Researcher: The target is the bacterial nuclear protein SET: MLVVRDTDSKGRGVFAQKDFAKGEVIEKACVIVIPKKQVKLIVQTVLFNYYFNWHGESGAIALGLTSLFNHSYHPNALYVKNFAKRVIEVIAYQDIDAGEEITVNYNGRVDDVSPVWFDVV

The starting nanobody is: DVQLVESGGGLVQAGGSLGLSCAASGTISRFSALGWYRQAPGKQREMVATSGFRGNTYYADSAKGRFTISRDNAKNTVYLQMNSLKPEDTAVYYCNYKEWDASFGVDDYWGQGTQVTVSS

A model of the two together, with the target as the first chain:
């Protein structure tokens, strides 16, 4: 259903291998919760670029492809966190055709135009 | 290649505020983090605050609620706003840029440091 490909300017990206309808769950990723006291260790590693904020100043590492989606100010997907079940769902925000890159807004809201600190292509 | 120049240090009274800046020269990689570390005399360098390429930020416990990391992408400049300063915040503050090479790990770049002195 999903494939990881190299992109020209964004490193790796996640692409749809089938059509997704608006509202369809693209991926349901279990997470490994990182206790608050251990977060300082992972932020000094490459994992800093892939972890999610969790509740109580903890972090989470998502299993599967959920950490690999690239940013867009016009995303076609969004994250939904379920703290009790320790999962993150990636949900289609609009219809997505097979072959499209699946993107999210790293600011958390699909319409948030606040600058990210890296150049967006 | 990235070069970092810190500024904004100085002497401030306890309870006061100070803003640090770090101007980066060169092209900022999308696979990078910008942060602030500090080193007090006789102590190891410690992380204060850092920001990753996906927008995540981390603050050391000593900085939470008092310090704010931010950036101006047009100027390639990262800032550390320090409020409610305490004598224990006295240290040399270093800007740090971490760049991850997809094949070969991480490169660290450091600025020259700027002295912050908080008097009681």
């Amino acid at each position: 259903m999903l494939v990881v490909r190299d992109t020209d300017s964004k490193g790796r990206g996640v692409f749809a291998q089938k059509d997704f309808a608006k509202g369809e769950v693209i991926e349901k990723a279990c997470v490994i919760v990182i206790p608050k006291k251990q977060v300082k260790l992972i932020v000094q590693t490459v994992l800093f670029n892939y972890y999610f904020n969790w509740h109580g100043e903890s972090g989470a590492i998502a299993l599967g492809l959920t950490s690999l989606f690239n940013h867009s100010y016009h995303p076609n997907a969004l994250y939904v966190k379920n703290f009790a079940k320790r999962v993150i769902e990636v949900i289609a925000y609009q219809d997505i055709d097979a072959g499209e890159e699946i993107t999210v807004n790293y600011n958390g809201r699909v319409d948030d135009v606040s600058p990210v600190w890296f150049d967006v292509v | 290649d990235v070069q970092l120049v810190e500024s904004g240090g100085g002497l401030v009274q306890a309870g006061g505020s100070l803003g640090l800046s770090c101007a980066a020269s060169g092209t900022i990689s999308r696979f990078s983090a910008l942060g602030w570390y500090r080193q007090a005399p006789g102590k190891q360098r410690e992380m204060v605050a850092t920001s990753g390429f996906r927008g995540n930020t981390y603050y050391a416990d000593s900085a939470k609620g008092r310090f704010t990391i931010s950036r101006d992408n047009a100027k390639n400049t990262v800032y550390l706003q320090m409020n409610s300063l305490k004598p224990e915040d006295t240290a040399v503050y270093y800007c740090n840029y971490k760049e991850w090479d997809a094949s070969f790990g991480v490169d660290d770049y450091w600025g020259q440091g700027t002295q912050v002195t908080v008097s009681s």

Every structure and binding outcome here is computed, and none is measured.

After Asn56 to Asp in CDR2, does the binder bind more or less avidly?

Modeller: Less avidly, by prediction, so the starting design remains the running best. Asn56 rests against the target's Phe48 and Tyr51 and hydrogen-bonds to their backbones. With Asp, no reliable pose emerges. Losing the amide's hydrogen-bond donor may matter in this background.

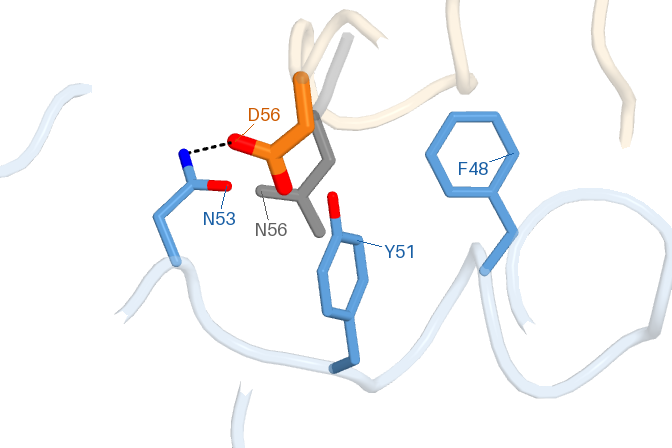
Asn56 to Asp near target Phe48, Tyr51 and Asn53, with the old side chain gray, the new orange and target residues blue. These views use one predicted model apiece and draw its polar contacts as dashes; the description keeps to bonds found in a majority of the models.

Researcher: Is Gly52 to Asn in CDR2, with Trp100 to Asp in CDR3, worth synthesizing for tighter binding?

Modeller: Likely yes: predicted binding improves, making this the running best. Gly52's backbone bonded to target Trp117; Asn52 instead lies against target Phe48 and hydrogen-bonds to its backbone. Position 100 trades packing on target Thr45 and Val46 for a hydrogen bond to Tyr50. Both add polar anchors, though neither can be credited alone.

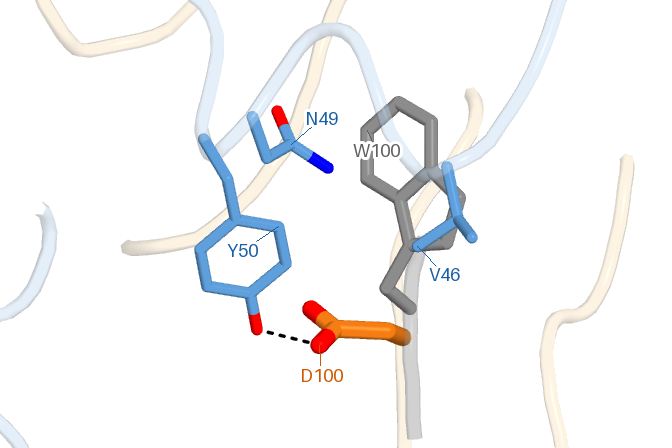
Trp100 to Asp near target Val46, Asn49 and Tyr50, with the old binder laid onto the new pose.

Researcher: Is Ser32 to Asn in CDR1, with Asn56 to Asp, likely to gain or lose affinity?

Modeller: A gain is predicted, and both replacements join the running best. Position 32 only grazes target Asn49 either way. Asp56 stays against target Phe48 but gives up the Tyr51 backbone bond, which binder Arg54 now makes. That handover may explain why Asp is tolerated here.

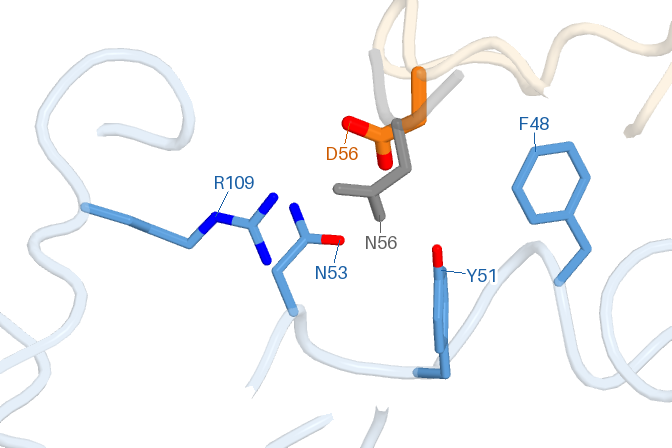
Asn56 to Asp near target Phe48, Tyr51, Asn53 and Arg109.

Researcher: Characterise the binding outcome of Asn52 to Ile.

Modeller: Greatly impaired binding is predicted, with no dependable pose. Ile's branched hydrocarbon cannot mimic Asn's amide, so the bond to the target's Phe48 backbone is a plausible casualty.

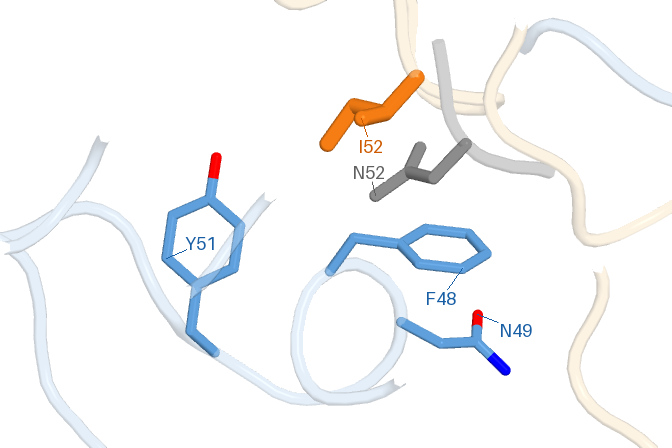
Asn52 to Ile near target Phe48, Asn49 and Tyr51.

Researcher: With Phe31 to Gly in CDR1 and Asp100 to Trp, is binding more or less avid?

Modeller: Less avid, in the model. Phe31 and Asp100 both met target Tyr50, and Asp100 had a salt bridge with target Arg12. The pose shifts: Gly31's backbone bonds to target Asn49, while Trp100 spreads over Gln44, Thr45, Val46, Phe48 and Asn49. That broad packing apparently cannot offset the losses.

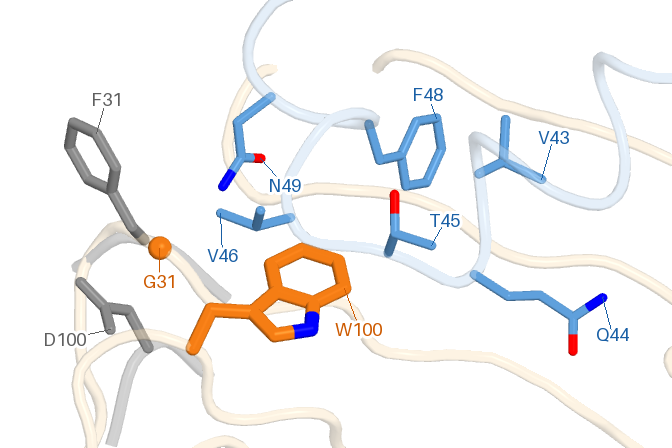
Asp100 to Trp and Phe31 to Gly near target Val43 to Val46, Phe48 and Asn49, with the old binder laid onto the new pose.

Researcher: Would Phe31 to Tyr be worth making for tighter binding?

Modeller: No, it is predicted to bind worse. The ring stays on target Tyr50 and gains a hydrogen bond to Asn70, but binder Arg30 loses its bonds to target Thr7 and Lys10. Accommodating the hydroxyl may pull the loop out of place.

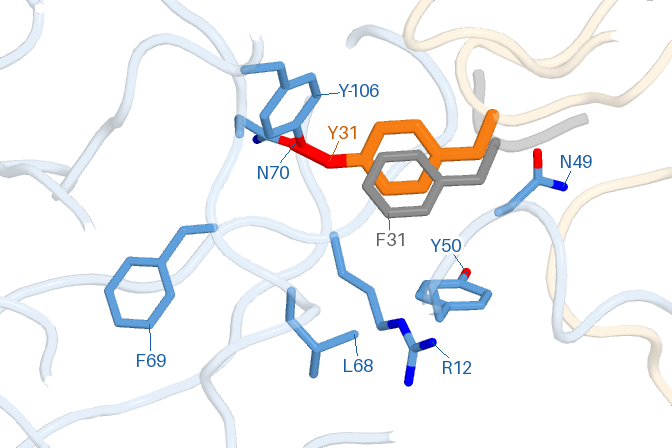
Phe31 to Tyr near target Arg12, Tyr50, Leu68 and Asn70.

Researcher: Should Asn52 to Gly with Asp100 to Trp gain or lose affinity?

Modeller: A large loss is predicted, and no pose is convincing. Reverting both removes the side chains holding target Phe48, Tyr50 and Arg12. As in the first design, Asp56 now accompanies Gly52 and Trp100, suggesting that it depends on Asn52, Asp100 or both.

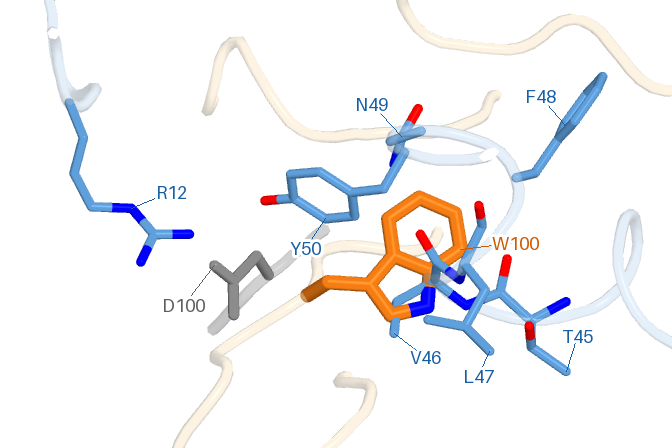
Asp100 to Trp near target Arg12 and Thr45 to Tyr50, with the variant laid onto the earlier pose.

Researcher: How would you characterise binding after Asn32 to Leu?

Modeller: Severely impaired, by prediction. Asn32 hardly reached the target, whereas Leu presses on target Val46 and Asn49 and bonds to Asn49 through its backbone. The pose shifts, and binder Arg30 and Phe31 lose their holds on target Thr7, Lys10 and Tyr50. The new packing seems to displace more useful contacts.

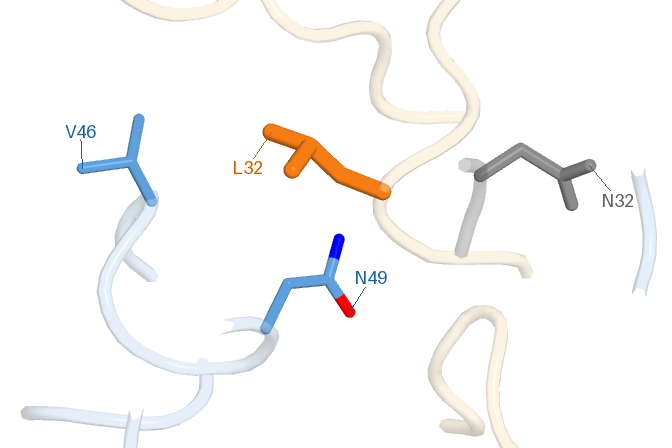
Asn32 to Leu near target Val46 and Asn49, with the old binder laid onto the new pose.

Researcher: After Ala33 to Thr in CDR1, does it bind more or less avidly?

Modeller: Less avidly, the prediction says. Ala33 just brushes target Phe48 and Asn49, and Thr adds a hydrogen bond to Asn49. However, binder Arg30 lets go of target Thr7, and binder Thr50 of target Val43. There may be little room for a branched side chain.

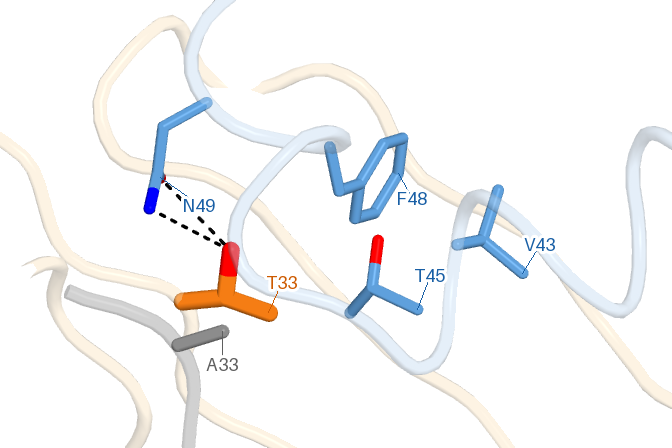
Ala33 to Thr near target Val43, Thr45, Phe48 and Asn49.

Researcher: Is Thr50 to Arg in CDR2 worth synthesizing for a tighter binder?

Modeller: No, weaker binding is expected. Thr50 nestles against target Val43 and Phe48. Arg bonds to the Val43 backbone and lies along Gln44 and Phe48, while binder Asp100 loses its salt bridge with target Arg12. A long, charged side chain probably suits this hydrophobic patch poorly.

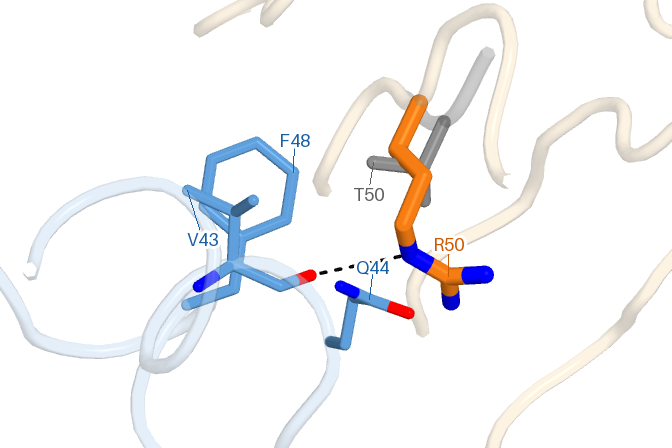
Thr50 to Arg near target Val43, Gln44 and Phe48.

Researcher: Assess whether Asn32 to Val, with Lys98 to Phe in CDR3, gains or loses affinity.

Modeller: It is predicted to lose affinity. Val32, like Asn, scarcely meets target Asn49. Lys98 lay along target Gln44 and Thr45, whereas Phe meets Val46. The binder's Arg30 and Phe31 again lose their holds on target Thr7 and Tyr50. Either replacement could be responsible.

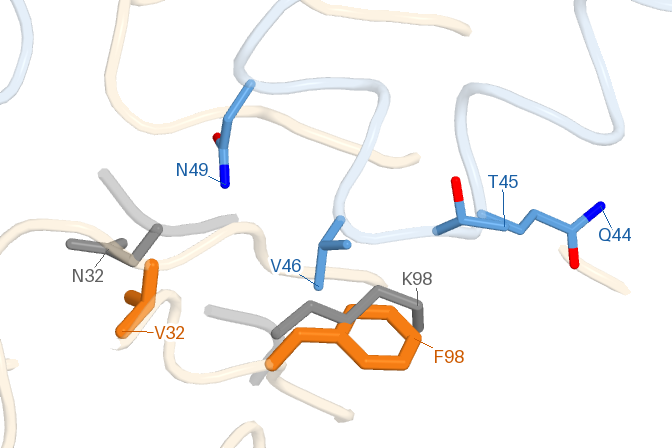
Lys98 to Phe and Asn32 to Val near target Gln44, Thr45, Val46 and Asn49.

Researcher: Characterise the outcome of Asn52 to Phe with Tyr58 to Val, both in CDR2.

Modeller: Predicted binding is much impaired, with no trustworthy pose. Phe lacks the amide suited to the target's Phe48 backbone, and Val is probably too short to cover target Val39, Lys40 and Val43 as Tyr58 did. Their effects cannot be separated.

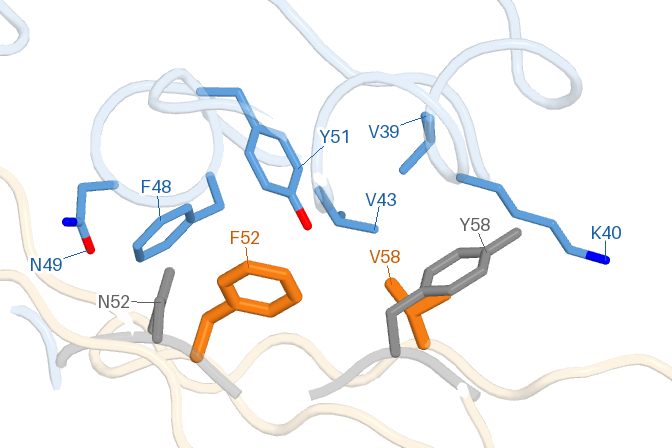
Tyr58 to Val and Asn52 to Phe near target Val39, Lys40, Val43 and Phe48.

Researcher: Do Asn32 to Pro and Asp100 to Ser make binding more or less avid?

Modeller: Less avid, as modelled. Pro32 remains marginal to target Asn49. Ser100 touches target Val46 and Tyr50 but lacks Asp's Tyr50 hydrogen bond and Arg12 salt bridge. Binder Arg30 and Phe31 also lose contacts. The missing charge, a loop constrained by proline, or both may be the cause.

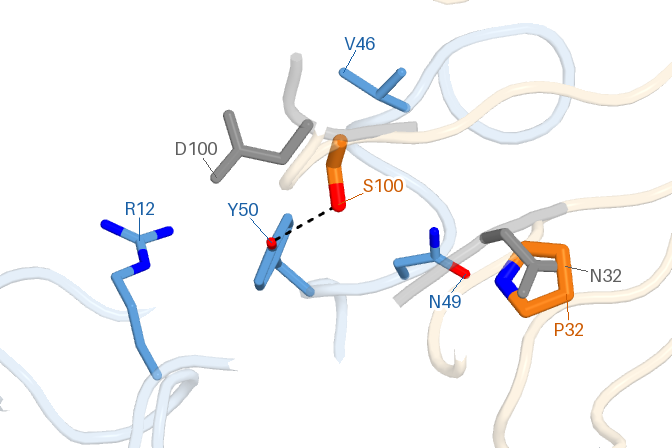
Asp100 to Ser and Asn32 to Pro near target Arg12, Val46, Asn49 and Tyr50.

Researcher: For tighter binding, is Phe53 to His in CDR2 worth making?

Modeller: Likely yes: it is predicted to bind better and becomes the running best. Both rings sit against target Asn49 and Tyr106, so the contacts do not explain the gain. A smaller, more polar ring may suit those neighbours.

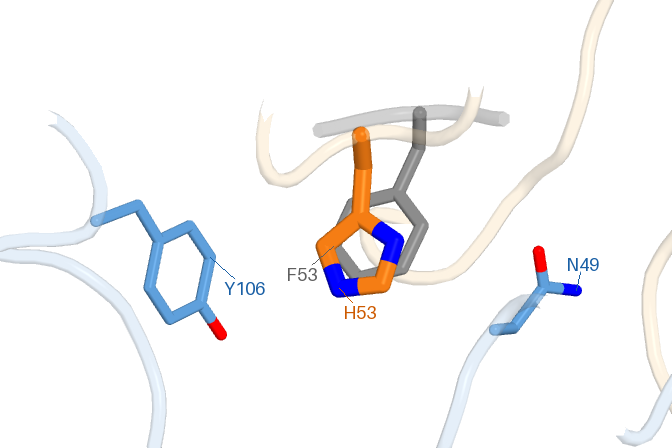
Phe53 to His near target Asn49 and Tyr106.

Researcher: Is Asp56 to Trp likely to gain or lose affinity?

Modeller: A loss is expected. Asp56 now touches target Phe48 and hydrogen-bonds to target Asn53. Trp gives up both interactions to rest on Tyr51 and Asn53, and binder Arg30 loosens from target Thr7 and Gly11. The bulky ring may disturb the fit.

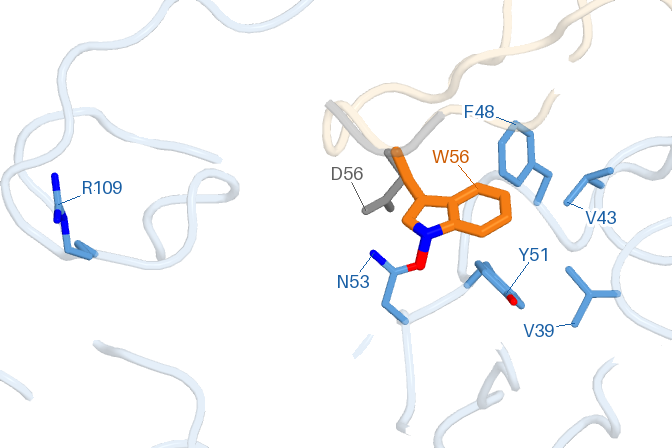
Asp56 to Trp near target Phe48, Tyr51 and Asn53.

Researcher: Characterise binding after Ser29 to Phe with Arg30 to Met, both in CDR1.

Modeller: Heavily impaired, by prediction. Ser29 bonded to the target's Lys10 backbone, while Arg30 bonded to target Thr7, Lys10 and Gly11 and formed a salt bridge with Asp8. Phe29 merely leans on Lys10 and Gly11, and Met30 only skims target Trp117. Hydrophobic side chains apparently cannot replace this polar network.

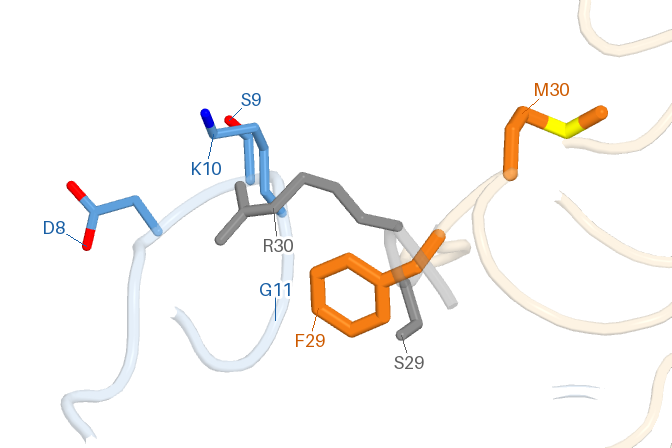
Arg30 to Met and Ser29 to Phe near target Asp8 to Gly11, with the old binder laid onto the new pose.

Researcher: Which design is best overall?

Modeller: The one carrying Ser32 to Asn, Gly52 to Asn, Phe53 to His, Asn56 to Asp and Trp100 to Asp. It is predicted to bind far better than the start, with a confidently modelled interface.

Its sequence is: DVQLVESGGGLVQAGGSLGLSCAASGTISRFNALGWYRQAPGKQREMVATSNHRGDTYYADSAKGRFTISRDNAKNTVYLQMNSLKPEDTAVYYCNYKEDDASFGVDDYWGQGTQVTVSS

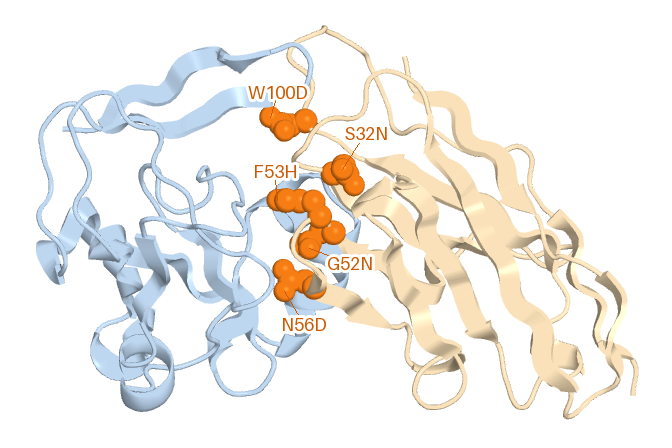
The final complex, with the target pale blue, the binder pale orange and side chains that differ from the start as orange spheres.

Researcher: What does this target want from a binder?

Modeller: The predictions favor polar anchors around a hydrophobic patch. On the binder, Ser29 and Arg30 grip the target's Thr7 to Gly11 stretch, Asn52 bonds to its Phe48 backbone, and Asp100 to its Tyr50. Asp100's salt bridge with target Arg12 is absent from the final model, so it may be dispensable. Binder Asp56 is favored only alongside the other replacements.

For packing, they favor Phe31 against target Tyr50 and Leu68, compact Thr50 against Val43 and Phe48, Tyr58 over Val39, Lys40 and Val43, and His53 beside Asn49 and Tyr106.

They disfavor hydrophobic replacements at binder positions 32 and 52, and extra bulk at 33, 50 and 56. A new contact seldom pays in these models when it costs Arg30 its grip.